A nanobody against a bacterial DUF3253 protein

The surface this nanobody covered lay mostly along a helix near the start of its target, a bacterial DUF3253 domain-containing protein. Charged side chains sat at one end of the helix, and a patch of leucines spread beside it.

Target sequence: MSNPRDAILTLLAQRDPGKSICPSEAAKALAPDNWQPEMHRVREAGRALSDEGLIEVTRKGKPVDPHTVKGVIRYRLK

Starting nanobody: QVQLVESGGGLVQAGGSLRLSCAASGSTSNIYLMGWYRQAPGKQRELVAAIFDSGNIDYADSVKGRFTLSRDNAKNTVYLQMNSLKPEDTAVYYCNVLPRRAYWGQGTQVTVSS

Computed backbone of the complex, before any changes:
């Protein structure tokens, strides 16, 4: 697994309907031993998938704007 | 609004081959992922192989070099060619397709005898 978009898609396809993933899960799928540097790439892909209408980005269970949000977020299928 | 038709499972001796197929129909525009997951008794469902809208294909480490995923875009069909099968490959194999939500097939049993 080397593409952050593909990592997000794989994890979301496996989740029960309505469940979310943490961006760090995708980062760990990309680089299990050194995942923190991958977080930037994951967030960039998450913003793109949100712009395409596939996912929503949430904070504390509420949809947020992925281009302006700060703090802890999750991804779920829209 | 997506229907999946799986086929190709069965019983085979170790070292043998099987080819799974999954045909998707219905609202199949904008497919982000098509592929196969498997679940053995007492284990979690795991990715076997998937093809993404990027064109990338990903394989589980345990099947690399033995399994080949391919897609016929004209038929919206993915095939999983499984060669050099081992008893550890015994599982129910599920087709999975992600347009706007995940769709799963009913599963097809693959049993590999020693």

All structures and binding outcomes here were computed, and none was measured. Residues are numbered sequentially along each chain, without an antibody numbering scheme.

In the starting model, the binding loops CDR1 and CDR3 met the leucines, while CDR2 faced the target's Arg5 and Asp6. From the nanobody's framework, Tyr37, Leu47 and Trp104 covered target Thr10 and Gln14. Each trial made replacements in the best design so far and was compared with it.

Trial 1 combined Tyr32Thr in CDR1 with Arg100Val in CDR3. The tyrosine had rested against target Arg5, Leu9, Leu49 and Leu54, while the arginine only grazed target Gly53 and Leu54. The predicted effect on affinity was detrimental. The variant could not be placed reliably, leaving its contacts unknown, but threonine may have been too short to cover the leucines as the ring had.

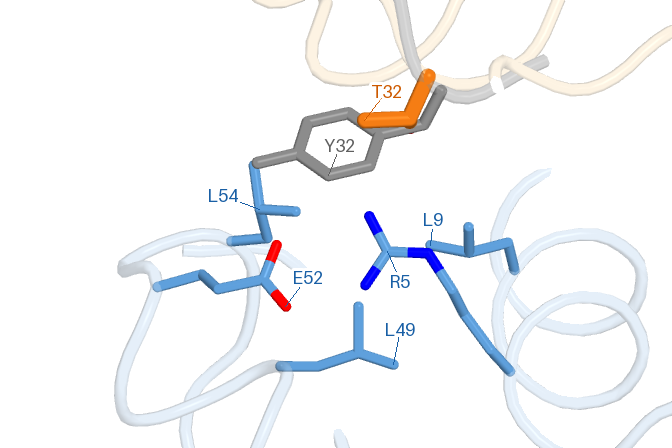
Tyr32Thr beside target Arg5, Leu9, Leu49 and Leu54, with the old side chain gray, the new one orange and the target's residues blue. Here and below, any dashes link polar atoms that lie close in one sampled model; the text goes by what most predictions agree on, which may be fewer bonds.

Trial 2 paired Phe52Asp in CDR2 with Leu98Met in CDR3. The phenylalanine had lain against target Asp6 and Leu9, and the leucine against target Leu77. The pair was predicted to make the nanobody bind far worse. No dependable complex emerged. One plausible cause was that aspartate removed a nonpolar ring and put a negative charge beside the target's own Asp6.

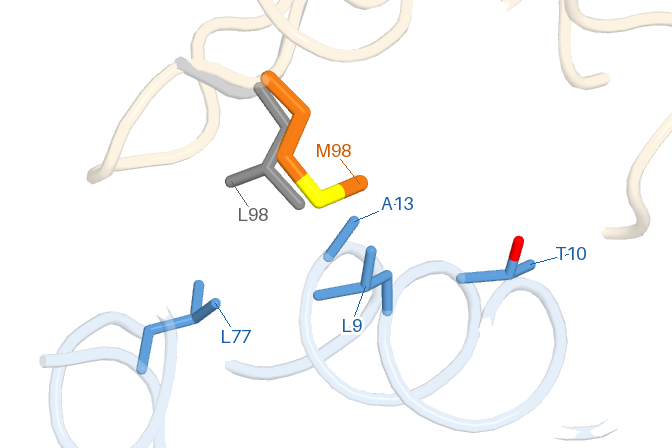
Leu98Met with target Leu9, Thr10, Ala13 and Leu77.

Trial 3 introduced Tyr32Pro, Leu98Tyr and Pro99Val. The first two positions had contacted the target's leucine patch, and the CDR3 proline had brushed its Leu54. With these in place, the nanobody was expected to bind much more loosely. Its position was uncertain. Adding one proline and removing another could have reshaped both loops, since proline restricts the backbone.

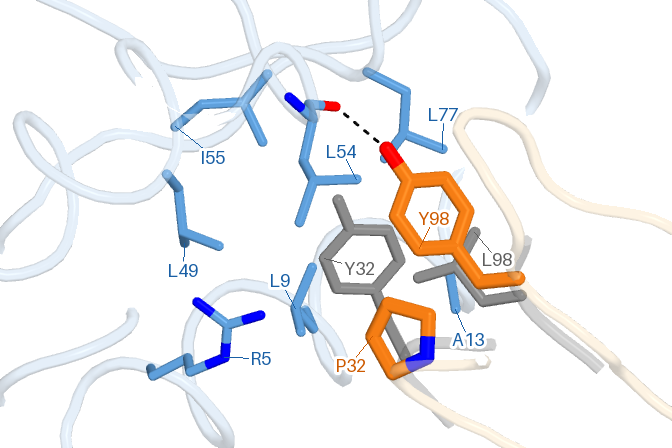
Leu98Tyr and Tyr32Pro among target Arg5, Leu9, Leu54 and Leu77.

Trial 4 made Leu33Thr in CDR1 and Leu98Trp, changing leucines that had touched target Leu9 and Leu77, respectively. The computed effect on affinity was strongly detrimental, and the model offered no trustworthy contacts. Threonine may have supplied too little nonpolar surface, or tryptophan too much bulk.

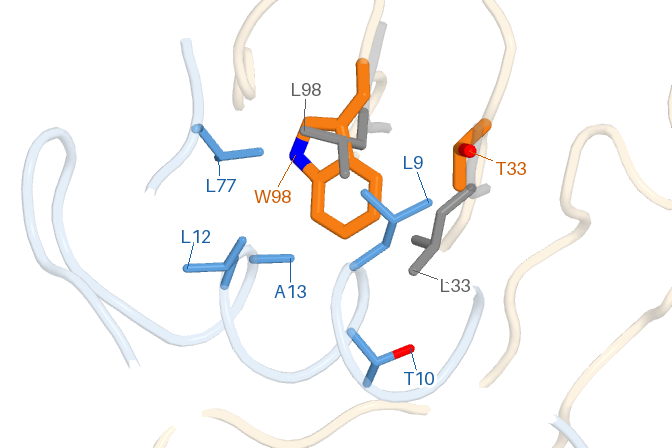
Leu98Trp and Leu33Thr near target Leu9, Ala13 and Leu77.

Trial 5 joined Asp53Arg in CDR2 to Ala102Phe in CDR3. The aspartate had formed a salt bridge with target Arg5, and the alanine had lightly touched target Ala13 and Leu77. These replacements made predicted binding far worse. No clear binding arrangement was found. Reversing the charge probably turned attraction to Arg5 into repulsion, though the large new ring could also have interfered.

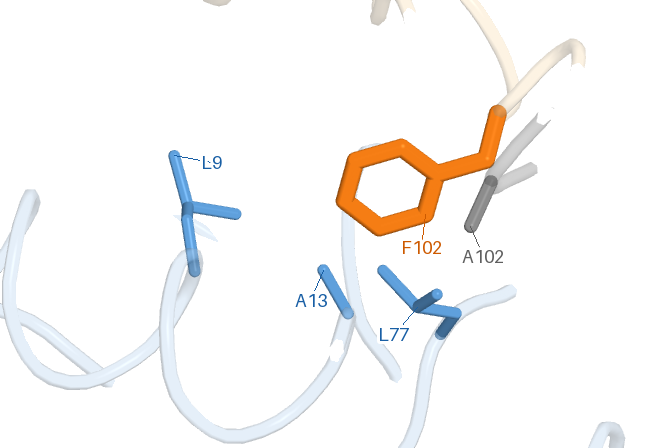
Ala102Phe beside target Leu9, Ala13 and Leu77.

Trial 6 brought together Tyr32Arg, Phe52His and Asn56Leu. Both original rings had leaned on target Leu9, and the CDR2 asparagine had hydrogen-bonded to target Asp6. So altered, the nanobody was predicted to hold the target much more loosely, and its placement was unresolved. The chemistry looked mismatched in both directions, with more polar groups facing leucine and a nonpolar group facing aspartate.

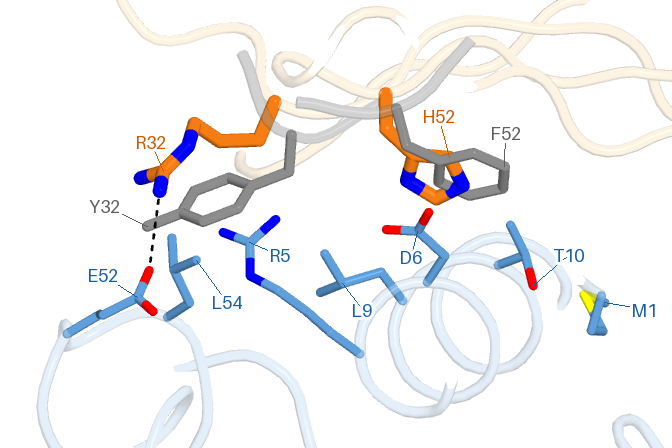
Tyr32Arg and Phe52His with target Arg5, Asp6, Leu9 and Leu54.

Trial 7 tested Asp53Tyr and Asn56Arg, at the positions that had bonded to target Arg5 and Asp6. The expected effect on affinity was very unfavorable. There was no reliable structure to inspect. Arginine could in principle pair with Asp6, but any such benefit apparently fell short of the original salt bridge and hydrogen bond.

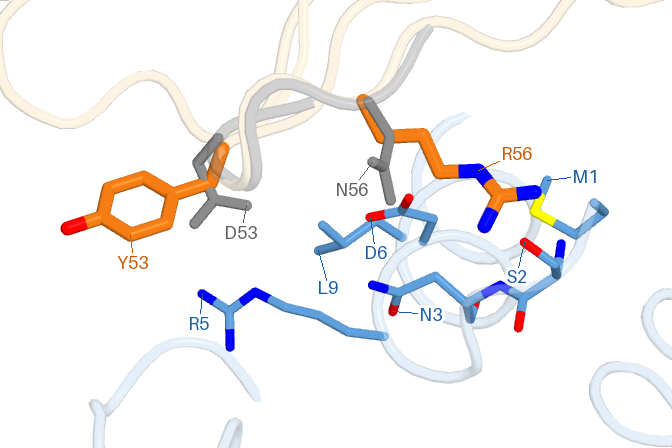
Asn56Arg and Asp53Tyr laid onto the earlier design's pose, near target Asn3, Arg5 and Asp6.

Trial 8 changed the same partners of target Arg5 and Asp6 through Asp53Arg and Asn56Arg. The two were predicted to make binding far weaker, again without a settled complex. A likely lesson was that one acidic residue does not make a surface welcoming to positive charge when an arginine sits next door.

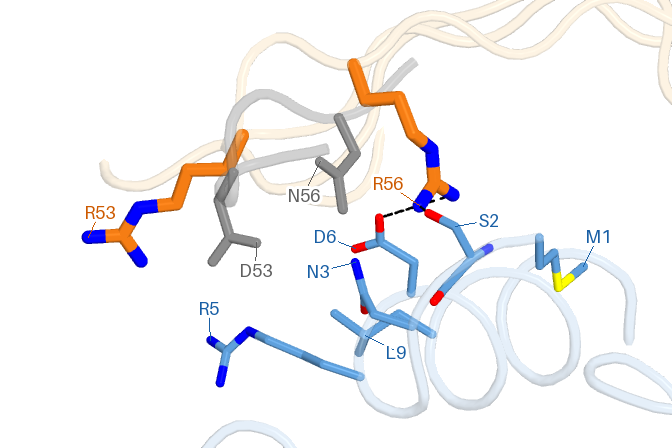
Asn56Arg and Asp53Arg beside target Asn3, Arg5 and Asp6.

Trial 9 placed Leu98Tyr and Arg101Ile in CDR3. The leucine had met target Leu77, whereas the arginine had no lasting contact. Carrying both, the nanobody was expected to bind much less tightly. Its contacts could not be established, but suspicion fell on position 98, where a larger aromatic side chain had also accompanied the losses in trials 3 and 4.

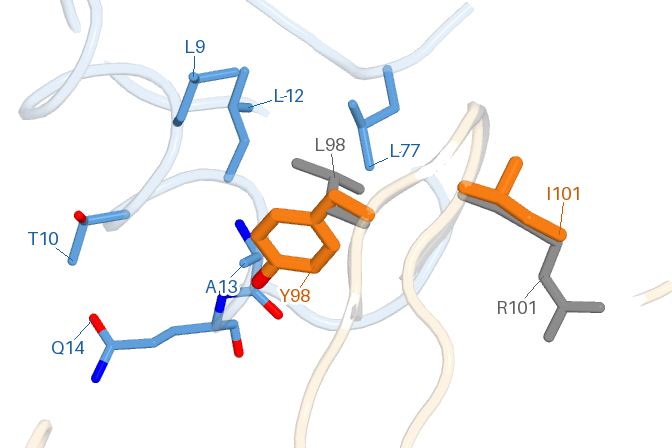
Leu98Tyr and Arg101Ile overlaid on the earlier design's pose, with target Leu9, Ala13 and Leu77.

Trial 10 combined Asp53Tyr, Asn56Tyr and Pro99Lys. The old residues had supplied the bonds to target Arg5 and Asp6 and a glancing contact with target Leu54. The modelled effect on affinity was severely detrimental, with no convincing fit. Two bulky rings were probably poor substitutes for the short polar side chains of CDR2, and the lysine's part could not be separated.

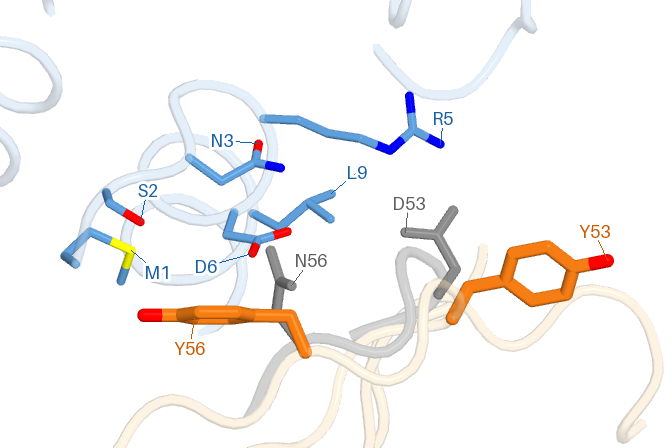
Asn56Tyr and Asp53Tyr laid onto the earlier design's pose, beside target Arg5 and Asp6.

Trial 11 used Tyr32Asp and Phe52Arg to replace two rings that had flanked target Leu9. This made the nanobody bind far worse in the prediction. Although the new geometry was uncertain, the cost of stripping water from charged groups to set them against leucines offered a likely explanation.

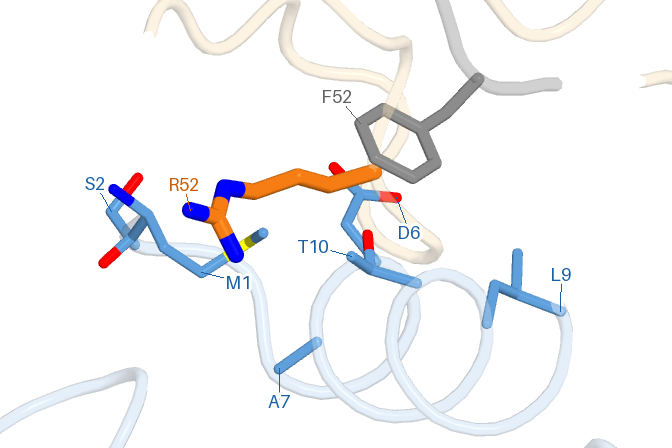
Phe52Arg superimposed on the earlier design's pose, near target Asp6, Leu9 and Thr10.

Trial 12 made Phe52Asn, Asp58Leu and Arg100Trp. The phenylalanine had covered target Asp6 and Leu9, the CDR2 aspartate had touched target Met1, and the arginine had skimmed target Gly53 and Leu54. With all three changed, predicted binding was much looser. The model gave no firm placement, but loss of the ring at position 52 was again a reasonable suspect.

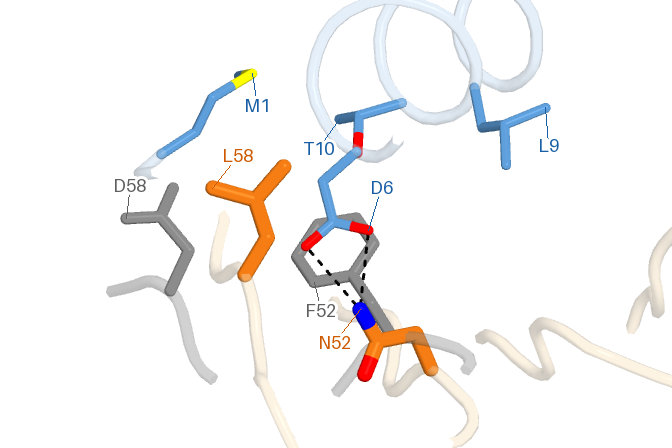
Phe52Asn and Asp58Leu with target Met1, Asp6, Leu9 and Thr10.

Trial 13 introduced Tyr32Leu, Leu33Met and Asp58Gly. On the target, the tyrosine had spanned Arg5, Leu9, Leu49 and Leu54, the leucine had met Leu9, and the aspartate had met Met1. The predicted effect on affinity was detrimental, so the starting nanobody remained the best design so far.

The new Leu32 kept target Leu9 and Leu54, Met33 shifted to target Ala13, and Gly58 made no steady contact. Elsewhere, binder Arg45 gained a hydrogen bond to the backbone of target Gln14, and binder Leu98 reached target Leu9. Target Asp6 lost both its hydrogen bond with binder Ser54 and its closeness to the like-charged binder Asp53. Keeping CDR1 nonpolar may have preserved a recognizable interface, but these mixed changes did not single out a cause for the decline.

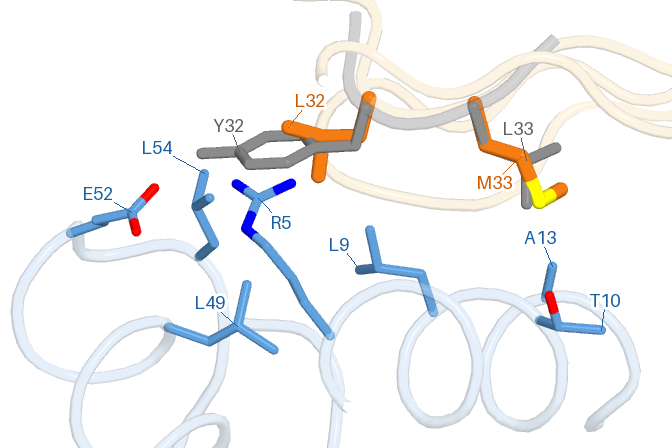
Tyr32Leu and Leu33Met among target Arg5, Leu9, Ala13 and Leu54.

Trial 14 paired Ser54Thr in CDR2 with Ala102Ser. The original serine had hydrogen-bonded to target Asp6, and the alanine had just reached target Ala13 and Leu77. Together they were predicted to make the nanobody bind better, and both were carried forward.

Ser102 nestled against target Ala13 and hydrogen-bonded to its backbone. Thr54 gave up the bond to target Asp6, only brushing it and Arg5, while binder Asp53 no longer sat close to that like charge. The new backbone bond, reduced repulsion or both could have explained the gain.

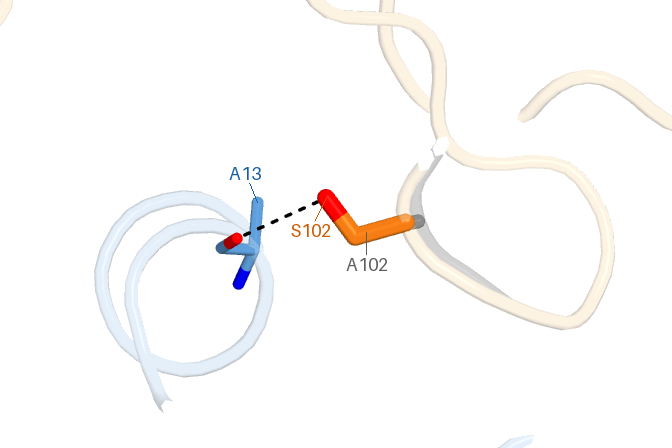
Ala102Ser beside target Ala13.

Trial 15 applied Phe52Arg, Asp58Gly and Ser102Gly to this new design. The ring had contacted target Asp6 and Leu9, the aspartate target Met1, and the serine target Ala13. Once they were replaced, the nanobody was expected to bind far more loosely, and the variant was dropped. It had no well-defined position on the target. Glycine could not supply serine's hydroxyl, and arginine was probably a poor cover for Leu9.

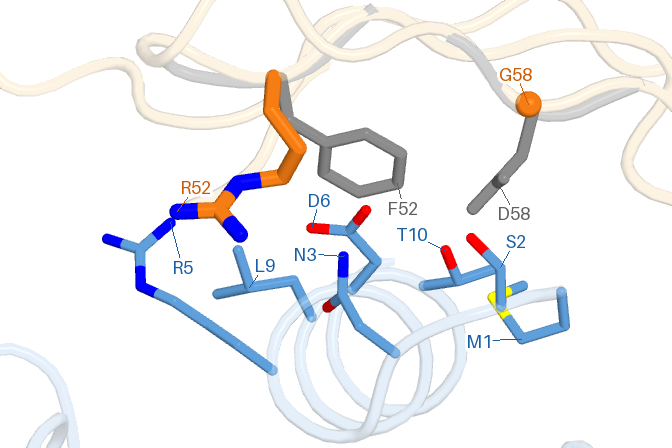
Phe52Arg and Asp58Gly laid onto the earlier design's pose, with target Met1, Asp6 and Leu9.

Trial 16 combined Met34Arg in CDR1 with Phe52Tyr and Pro99Lys. The methionine had no steady contact, the phenylalanine had rested on target Asp6 and Leu9, and the proline had grazed target Leu54. The computed effect on affinity was beneficial, and this became the best design so far.

Tyr52 retained the ring's contacts and added target Thr10, while binder Leu98 gained contacts with target Leu9 and Ala13. Arg34 made no steady contact, and Lys99 still only grazed target Leu54. Closer packing along the helix was a plausible reason, though no single replacement could be credited.

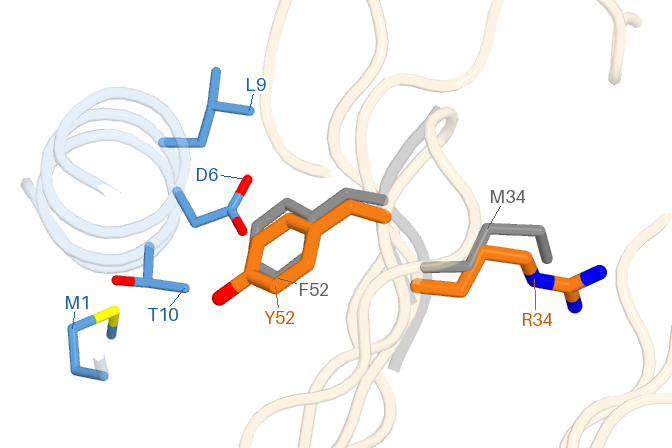
Phe52Tyr and Met34Arg with target Met1, Asp6, Leu9 and Thr10.

Trial 17 tested Tyr52Phe, Leu98Val and Lys99Tyr. On the target, the tyrosine had covered Asp6, Leu9 and Thr10, the leucine had bridged Leu9, Ala13 and Leu77, and the lysine had brushed Leu54. The set made predicted binding far worse and was not kept.

Phe52 held the same contacts as tyrosine, so touching target Thr10 did not require the hydroxyl. Val98 touched target Ala13 and Leu54 but lost Leu9 and Leu77, and Tyr99 had no lasting contact. Binder Asp58 was no longer near the like charge of target Asp6, which evidently did not compensate. The shorter reach of valine was the likeliest explanation, although it was not tested alone.

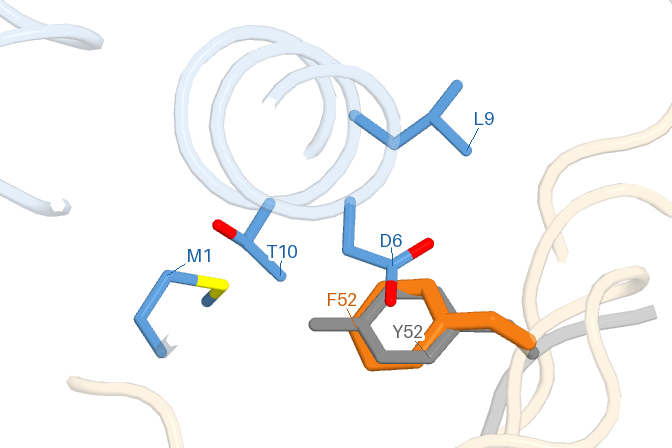
Tyr52Phe beside target Met1, Asp6, Leu9 and Thr10.

The best design overall came from trial 16 and carried Met34Arg, Phe52Tyr, Ser54Thr, Pro99Lys and Ala102Ser. It was predicted to bind far better than the starting nanobody, and its interface was modelled with confidence.

Final sequence: QVQLVESGGGLVQAGGSLRLSCAASGSTSNIYLRGWYRQAPGKQRELVAAIYDTGNIDYADSVKGRFTLSRDNAKNTVYLQMNSLKPEDTAVYYCNVLKRRSYWGQGTQVTVSS

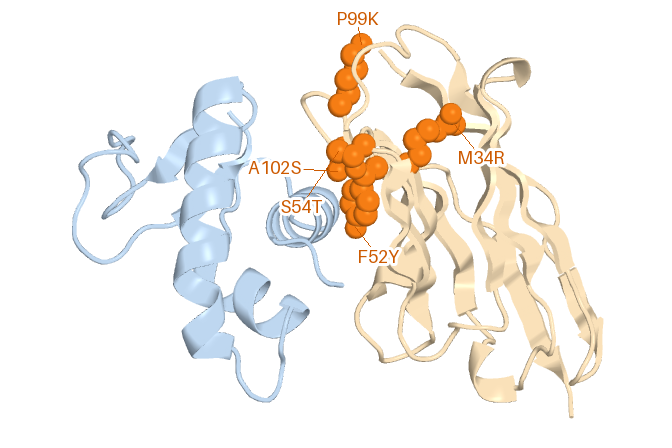
The whole final complex, with the target pale blue, the binder pale orange and side chains that differ from the start as orange spheres.

The predictions favored nonpolar cover for the target's Leu9 and neighboring leucines: tyrosine at binder position 32, leucines at 33 and 98, and tyrosine or phenylalanine at 52. Around that core they favored short polar side chains, with binder Asp53 pairing with target Arg5, Asn56 with target Asp6, and Ser102 with the backbone of target Ala13. Framework Tyr37, Arg45, Leu47 and Trp104 completed the interface at target Thr10 and Gln14, though they were never varied.

Because replacements always came in groups, the warnings about individual positions remained inferences. The predictions disfavored charged or small polar residues at 32 and 52, arginine or tyrosine at 53 and 56, and every alternative tried at 98, whether larger, smaller or more flexible. New positive charges were tolerated at 34 and 99, where they stayed clear of the closely packed center.